# Side-chain replacements in a minibinder for a cAMP-binding domain

The site on this target, a Bacteroidota cAMP-binding domain of CRP or of a cAMP-dependent protein kinase regulatory subunit, mixes exposed leucines and isoleucines with acidic and basic side chains. A binder has to cover the nonpolar surface while accommodating the charges beside it. Every structure and binding outcome here came from computation, not experiment.

Target: MFAVINDYVSRCANFSPDDLAVFNRLLKAKSVKRKQLLLRQGEVCDFEAYIVKGCIRTYYIDENGSEVILQFAVEDWWVSDIGSFHEHKPSLLYIEAMEDSELLTLNPSRKEELLAKVPKFERVFRLMVQRHLSALEHRLIRTIAQTAEERYLEFVRQYPKIVLRVPQHYIASYLGMTPEFLSKVRKRLATRKD

Starting minibinder: MSEEESEEDREMKKKAEELLEEFREALSKVDGGNVSKTLLVMYEFLRKLQAAERKEKDGTLFRHLSQLMRKDPRFRSFFERVN

Co-folded model of the target and the binder:
Amino acid sequence: MFAVINDYVSRCANFSPDDLAVFNRLLKAKSVKRKQLLLRQGEVCDFEAYIVKGCIRTYYIDENGSEVILQFAVEDWWVSDIGSFHEHKPSLLYIEAMEDSELLTLNPSRKEELLAKVPKFERVFRLMVQRHLSALEHRLIRTIAQTAEERYLEFVRQYPKIVLRVPQHYIASYLGMTPEFLSKVRKRLATRKD
Amino acid sequence: MSEEESEEDREMKKKAEELLEEFREALSKVDGGNVSKTLLVMYEFLRKLQAAERKEKDGTLFRHLSQLMRKDPRFRSFFERVN
């Protein structure tokens, strides 16, 4: 269970076996079932979760009652409501397992203990948040600069495992298009028109 | 092309200017370097872009927005590591 997360953090900084032992002791394993919510709107998010196995979506419900998907996360990613976690305020978001998932979690007090005992983990969490920011910045630029077809092709190229694991209407929501329009885009691309 | 600017094109340029100003204003309320709050503002802006695209459908709005953001030193500076 800890091998994959220990590999992740070791890509961020050098850790001794003792450092990793402290880290592993402070993690809490959590199994969640497909469609189980990890976070509901109005709750304070008390976790930062590393995905050992599975697929998680983060979304909110807009004024019209529609689910608007902000993020898909799969193995080797972290999921949380960063604002709610750090500020201890109610979340506006839902975090839901799209399939049976295995997670390793830190709550605020265990994260503080980790940072006190092994300060090098500050770099790990900084890089984690920077990775999320970079991904969102690229997504904003692509949304502005690319056609719907280009966004779908880029999504498939970057996240081939997600394409196979989530319903197409969630992908449409993520890309900012209707399911009907995405279906038309996919049909055109399948015919390979130049 | 440039000699025949349509009323619809001018309307889309105005809408792009309005969206960018809203984004600029939201960013101005965030402490510099607060990555978490910056992420939230960027998620809200993304939501507005997706809603606008569903209504407009021809890409003219986003072409104007792209041009405005690339030429604005304040936004270029803010997004410099992406571009």
């Amino acid at each position: 269970m800890f091998a994959v997360i220990n590999d992740y953090v070791s890509r961020c900084a050098n850790f001794s076996p003792d450092d990793l032992a402290v880290f592993n002791r402070l993690l809490k394993a959590k199994s969640v079932k497909r469609k189980q919510l990890l976070l509901r709107q109005g709750e304070v998010c008390d976790f930062e979760a590393y995905i050992v196995k599975g697929c998680i979506r983060t979304y909110y419900i807009d004024e019209n009652g529609s689910e608007v998907i902000l993020q898909f996360a799969v193995e080797d990613w972290w999921v949380s409501d960063i604002g709610s976690f750090h500020e201890h305020k109610p979340s506006l978001l839902y975090i839901e397992a799209m399939e049976d998932s295995e997670l390793l979690t830190l709550n605020p007090s265990r994260k503080e203990e980790l940072l006190a005992k092994v300060p090098k983990f500050e770099r790990v969490f900084r890089l984690m948040v920077q990775r999320h920011l970079s991904a969102l910045e690229h997504r904003l630029i692509r949304t502005i600069a690319q056609t719907a077809e280009e966004r779908y092709l880029e999504f498939v190229r970057q996240y081939p495992k997600i394409v196979l694991r989530v319903p197409q209407h969630y992908i449409a929501s993520y890309l900012g298009m209707t399911p009907e329009f995405l279906s038309k885009v996919r049909k055109r691309l399948a015919t390979r028109k130049d | 092309m440039s000699e025949e600017e349509s009323e619809e094109d001018r309307e889309m340029k105005k809408k792009a200017e309005e969206l960018l100003e809203e984004f600029r204003e939201a960013l101005s309320k965030v402490d510099g370097g607060n990555v978490s709050k910056t992420l939230l503002v960027m998620y809200e802006f993304l939501r507005k872009l997706q809603a606008a695209e569903r209504k407009e459908k021809d890409g003219t709005l986003f072409r104007h927005l792209s041009q405005l953001m690339r030429k604005d030193p304040r936004f270029r500076s803010f997004f410099e590591r992406v571009n």

Each design made replacements in the binder and was compared with its parent, the best design up to that point.

## L46A/F62M

L46A/F62M was predicted to bind far worse. Leu46, in the binder's second helix, had rested on target Arg139, Leu140 and Thr143, and Phe62, in the third, on target Thr143 and Ile144. The new complex could not be modelled reliably. Lost nonpolar packing was a plausible cause, but neither replacement could be blamed individually.

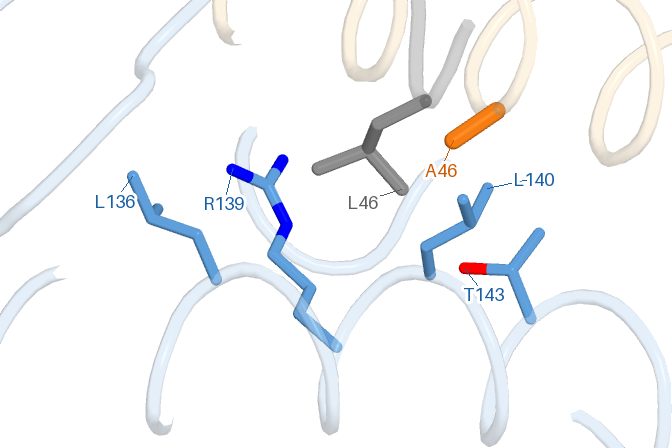
L46A near target Leu136, Arg139, Leu140 and Thr143, with the old side chain gray, the new one orange and target residues blue. Throughout, dashed lines are the polar contacts of just the one model drawn; the discussion ignores those that don't recur across predictions.

## A51K/V82L

With A51K/V82L, predicted binding improved. Ala51, in the second helix, had no consistent partner, whereas lysine formed a salt bridge with target Glu63. In the fourth helix, Val82 had touched target Glu137, His138 and Ile141; leucine touched Ile141 and Arg142. Either replacement could have helped, and both were carried forward.

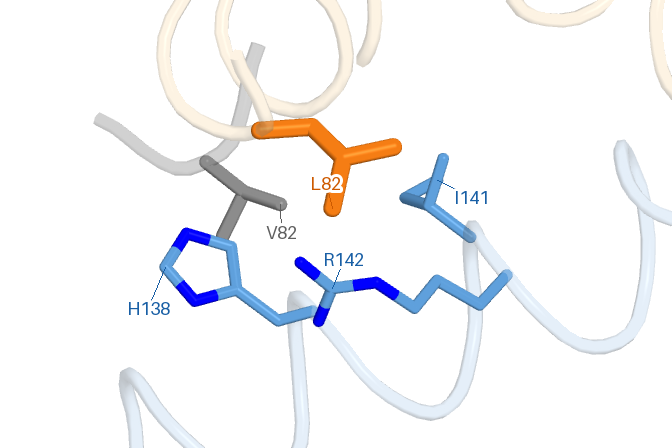
V82L near target His138, Ile141 and Arg142, with the old binder superimposed on the new pose.

## L65N

L65N was predicted to bind much worse than the parent. Leu65, in the third helix, had covered target Ile144, and asparagine left the binder's placement uncertain. A polar amide was probably a poor partner for this hydrocarbon surface.

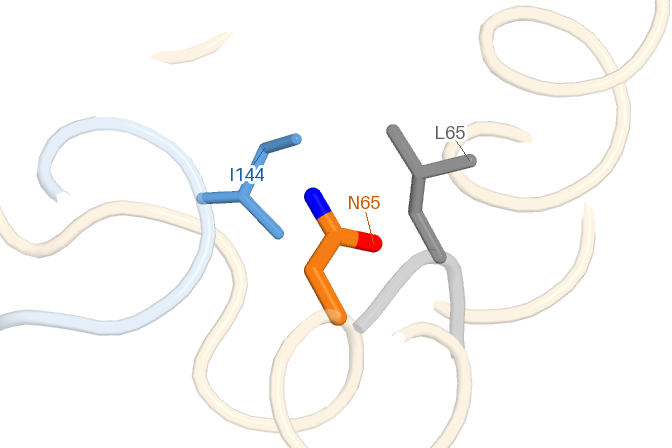
L65N beside target Ile144.

## E53Y

Predicted binding worsened with E53Y. Glu53, in the second helix, had formed a salt bridge with target Arg151; tyrosine instead lay against Arg151, Gly176 and Met177. Binder Phe62 and Leu65 lost contact with target Thr143 and Ile144, respectively, suggesting that the ring disturbed nearby packing.

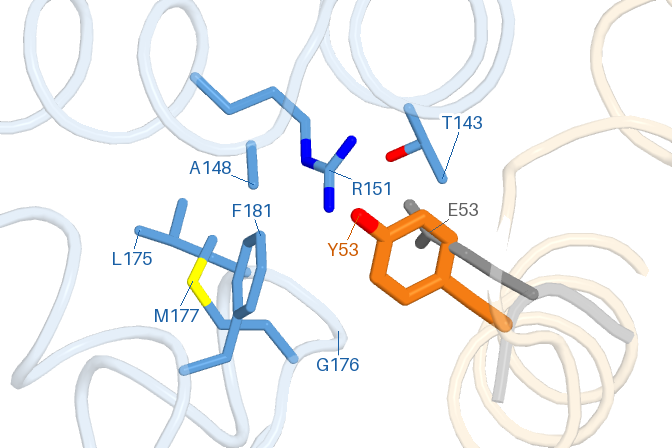
E53Y near target Arg151, Gly176 and Met177.

## V35D/E53Q

V35D/E53Q was predicted to bind better and became the parent. Val35, in the second helix, had touched target Val129 and Leu133; aspartate kept Leu133 and hydrogen-bonded to Gln130. Gln53 gave up the salt bridge to target Arg151 and sat against Gly176. The credit could not be divided, but that bridge appeared dispensable, so its loss alone seemed unlikely to explain E53Y.

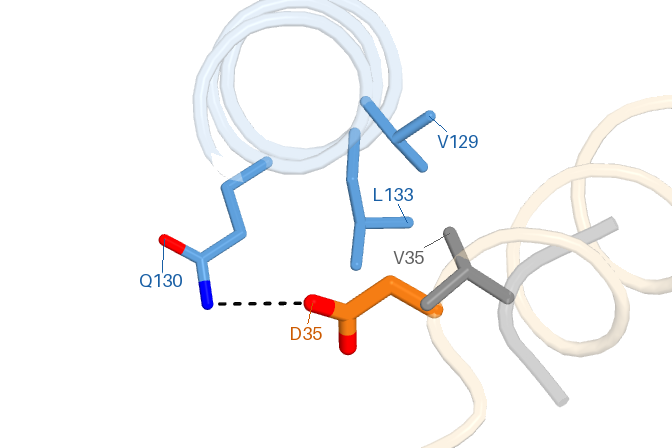
V35D near target Val129, Gln130 and Leu133.

## K51H

K51H left predicted binding about the same and was not kept. Histidine still touched target Glu63 but lacked lysine's salt bridge, and binder Gln50 lost its hydrogen bond to the backbone of target Ile69. The bridge apparently contributed little.

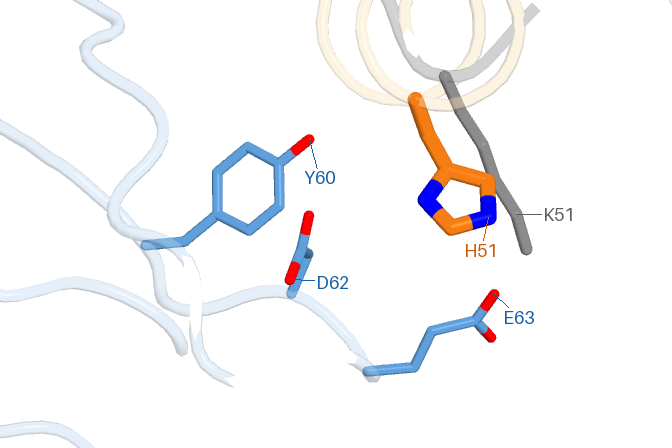
K51H near target Tyr60, Asp62 and Glu63.

## D35E/Y43H

D35E/Y43H was predicted to bind worse. Like aspartate, Glu35 hydrogen-bonded to target Gln130 and touched Leu133. Tyr43, in the second helix, had hydrogen-bonded to target Gln71 and His132 while contacting Leu136; the shorter histidine touched Leu70 and Leu136 but made neither bond. That loss was a plausible cause, though Y43H was not tried alone.

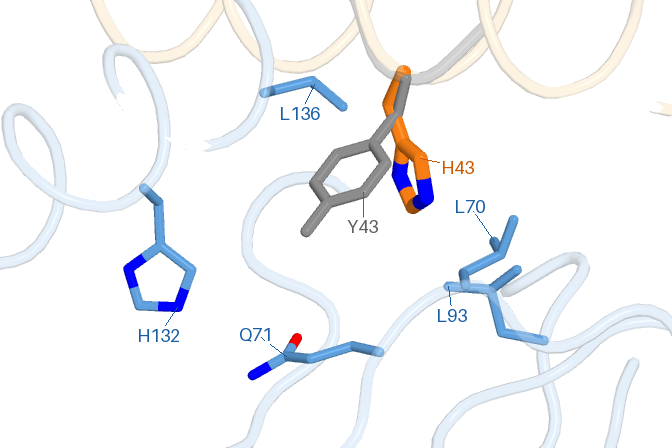
Y43H near target Leu70, Gln71, His132 and Leu136.

## F62W

F62W brought a large drop in predicted binding. Tryptophan kept phenylalanine's contacts with target Thr143 and Ile144 and added a hydrogen bond to the Thr143 backbone. These contacts did not explain the drop; the larger ring may have fitted poorly.

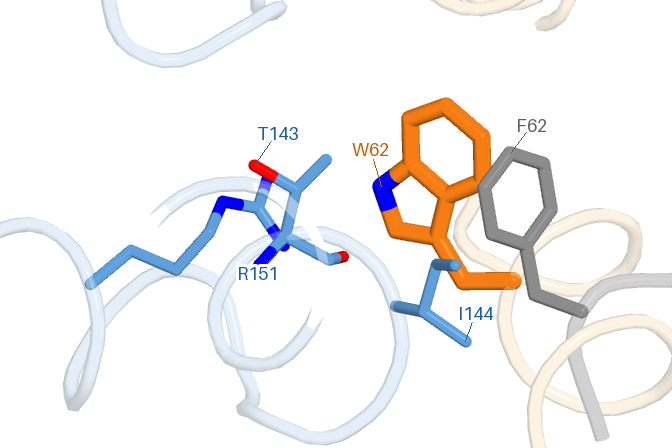
F62W near target Thr143, Ile144 and Arg151.

## L40E

L40E was predicted to bind better and was retained. Leu40, in the second helix, had touched target Gly83. Glutamate formed a salt bridge with target Lys89, although it also approached the like-charged Glu87. Binder Leu46 gained contact with target Leu70, and binder Gln50 a hydrogen bond to target Tyr60. An acid appeared to suit this charged edge.

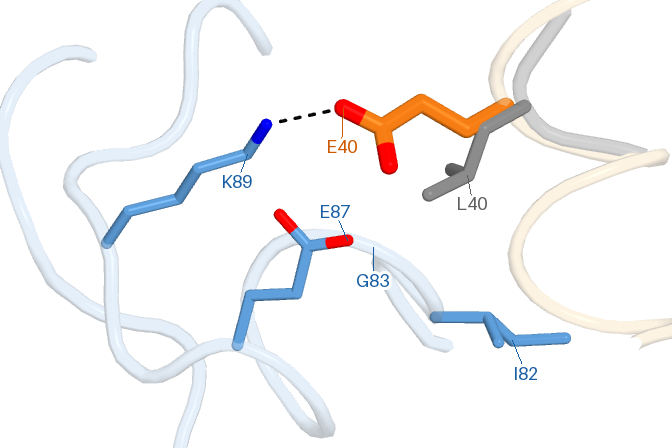
L40E near target Gly83, Glu87 and Lys89.

## E40G

The E40G design was expected to bind worse. Glycine made no persistent contact, so the bridge to target Lys89 vanished, as did binder Lys37's bridge to target Glu87. A new bridge between binder Lys55 and target Glu63 did not compensate. Glycine may also have loosened the helix.

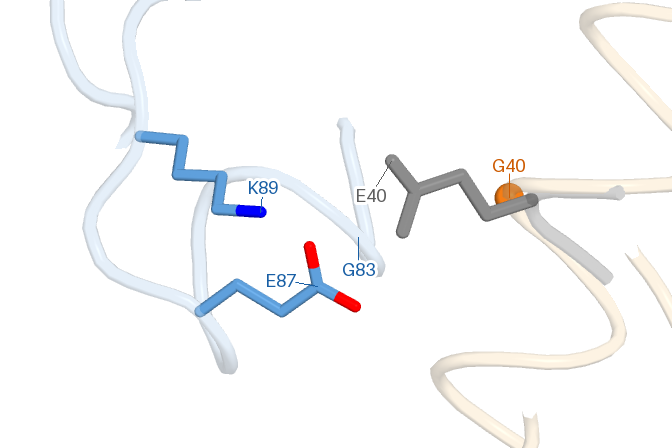
E40G near target Gly83, Glu87 and Lys89.

## L46E

Predicted binding was far worse with L46E. Leucine had touched target Leu70, Arg139 and Leu140; glutamate touched Tyr60 and Leu70 and formed a salt bridge with Arg139, but lost Leu140. Binder Gln50 also lost its hydrogen bonds to target Tyr60 and the Ile69 backbone. Burying a charge here probably cost more than the bridge returned.

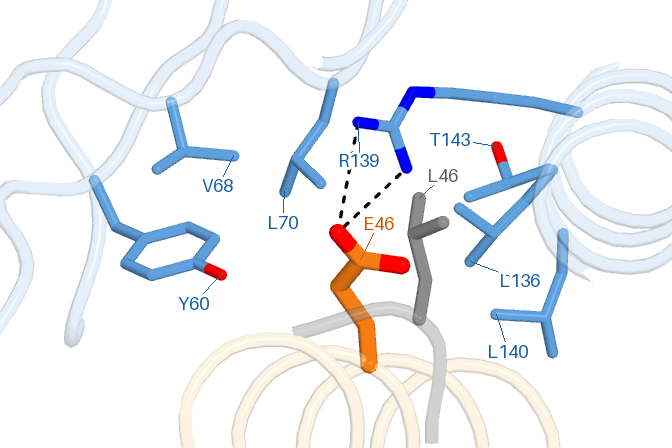
L46E near target Tyr60, Leu70, Arg139 and Leu140.

## M42S/F78L

M42S/F78L improved predicted binding and became the parent. Met42, in the second helix, had spanned target Leu133, Leu136, Glu137 and Leu140; serine touched only Leu136. In the fourth helix, Leu78 kept phenylalanine's contacts with target Glu137 and Ile141. Binder Tyr43 regained target Leu70. Smaller side chains may have let the helices settle, but the contacts did not establish which replacement helped.

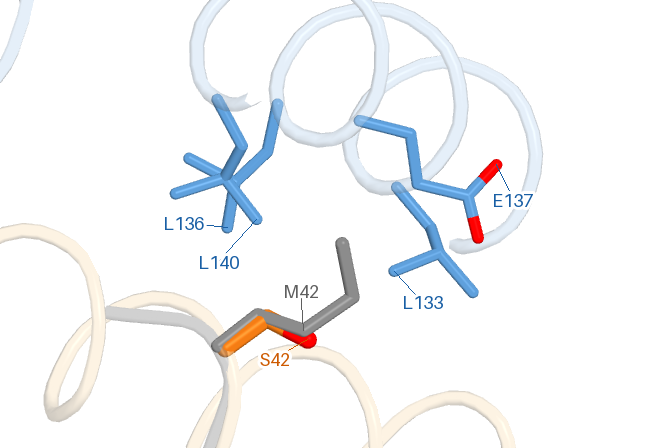
M42S near target Leu133, Leu136, Glu137 and Leu140.

## L39A/R54K

L39A/R54K, both in the second helix, was predicted to bind worse. Leu39 had lain against target His132, Leu133 and Leu136, while alanine only grazed the leucines. Arg54 had formed salt bridges with target Asp62 and Glu63; lysine kept only Asp62, though binder Lys51 picked up Glu63. Reduced nonpolar cover, arginine's lost reach, or both could have been responsible.

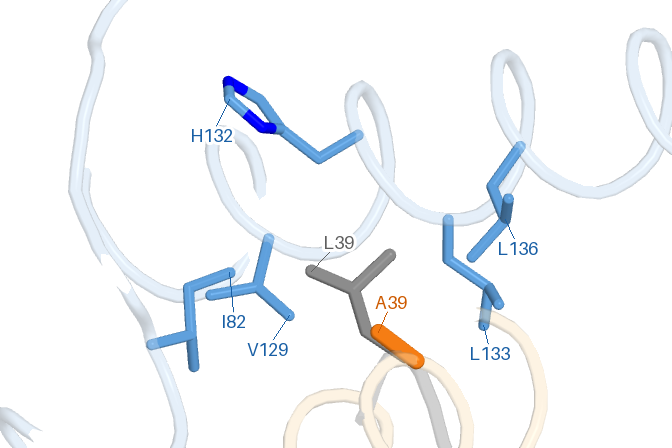
L39A near target His132, Leu133 and Leu136.

## F45L

With F45L, predicted binding fell. Phe45, in the second helix, had rested on target Leu140, which the smaller leucine scarcely reached. The ring's size was probably needed to cover it.

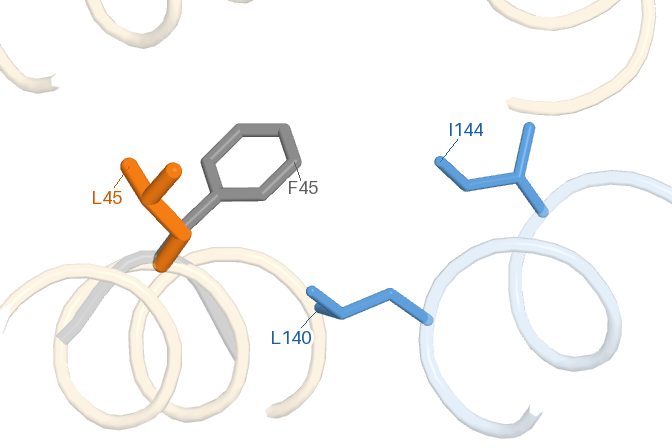
F45L near target Leu140 and Ile144.

## S36I/R47M

S36I/R47M, both in the second helix, left predicted binding essentially unchanged and was not adopted. Isoleucine made fuller contact with target Ile82, His86 and Val129, which Ser36 had only brushed. Met47 kept arginine's contact with target Tyr60 but lost Leu70. The effects may have been small or may have cancelled.

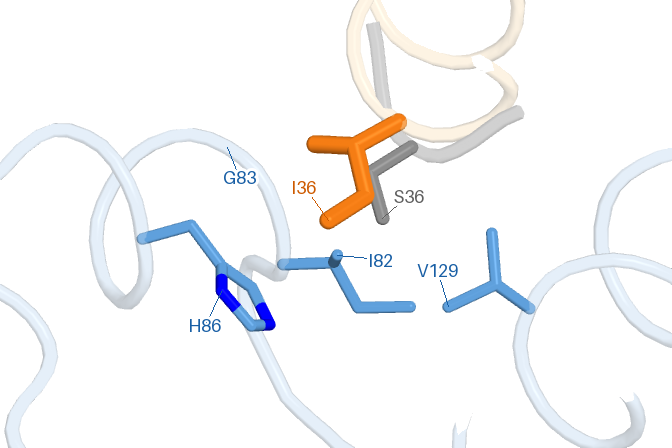
S36I near target Ile82, His86 and Val129.

## The final design

The best design combined V35D/L40E/M42S/A51K/E53Q/F78L/V82L. It was predicted to bind far better than the start, with a confidently modelled interface.

Final sequence: MSEEESEEDREMKKKAEELLEEFREALSKVDGGNDSKTLEVSYEFLRKLQKAQRKEKDGTLFRHLSQLMRKDPRFRSLFERLN

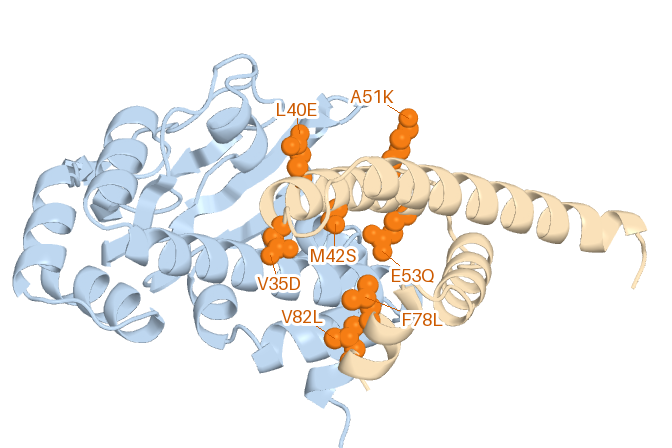
The final complex, with the target pale blue, the binder pale orange and side chains differing from the start as orange spheres.

## What the predictions favored

The predictions favored nonpolar cover for the target's helical stretch from Leu133 to Ile144. Binder Phe45, Leu46, Phe62 and Leu65 had the clearest support, and Leu39 probably contributed. Binder Leu78 and Leu82 covered target Ile141, and position 42 accepted a small serine alongside F78L.

Polar side chains suited the edges, most clearly binder Glu40 facing target Lys89. Favored designs also paired binder Asp35 with target Gln130, Tyr43 with target Gln71, Gln50 with target Tyr60 and Arg54 with target Asp62 and Glu63, though these pairings were not isolated. Salt bridges from binder positions 51 and 53 appeared optional.

The binder replacements to avoid were a charge at 46, a polar amide at 65, glycine at 40, a smaller side chain at 45, tyrosine at 53 and tryptophan at 62. In the nonpolar center, an added salt bridge or hydrogen bond did not offset an apparently poorer fit.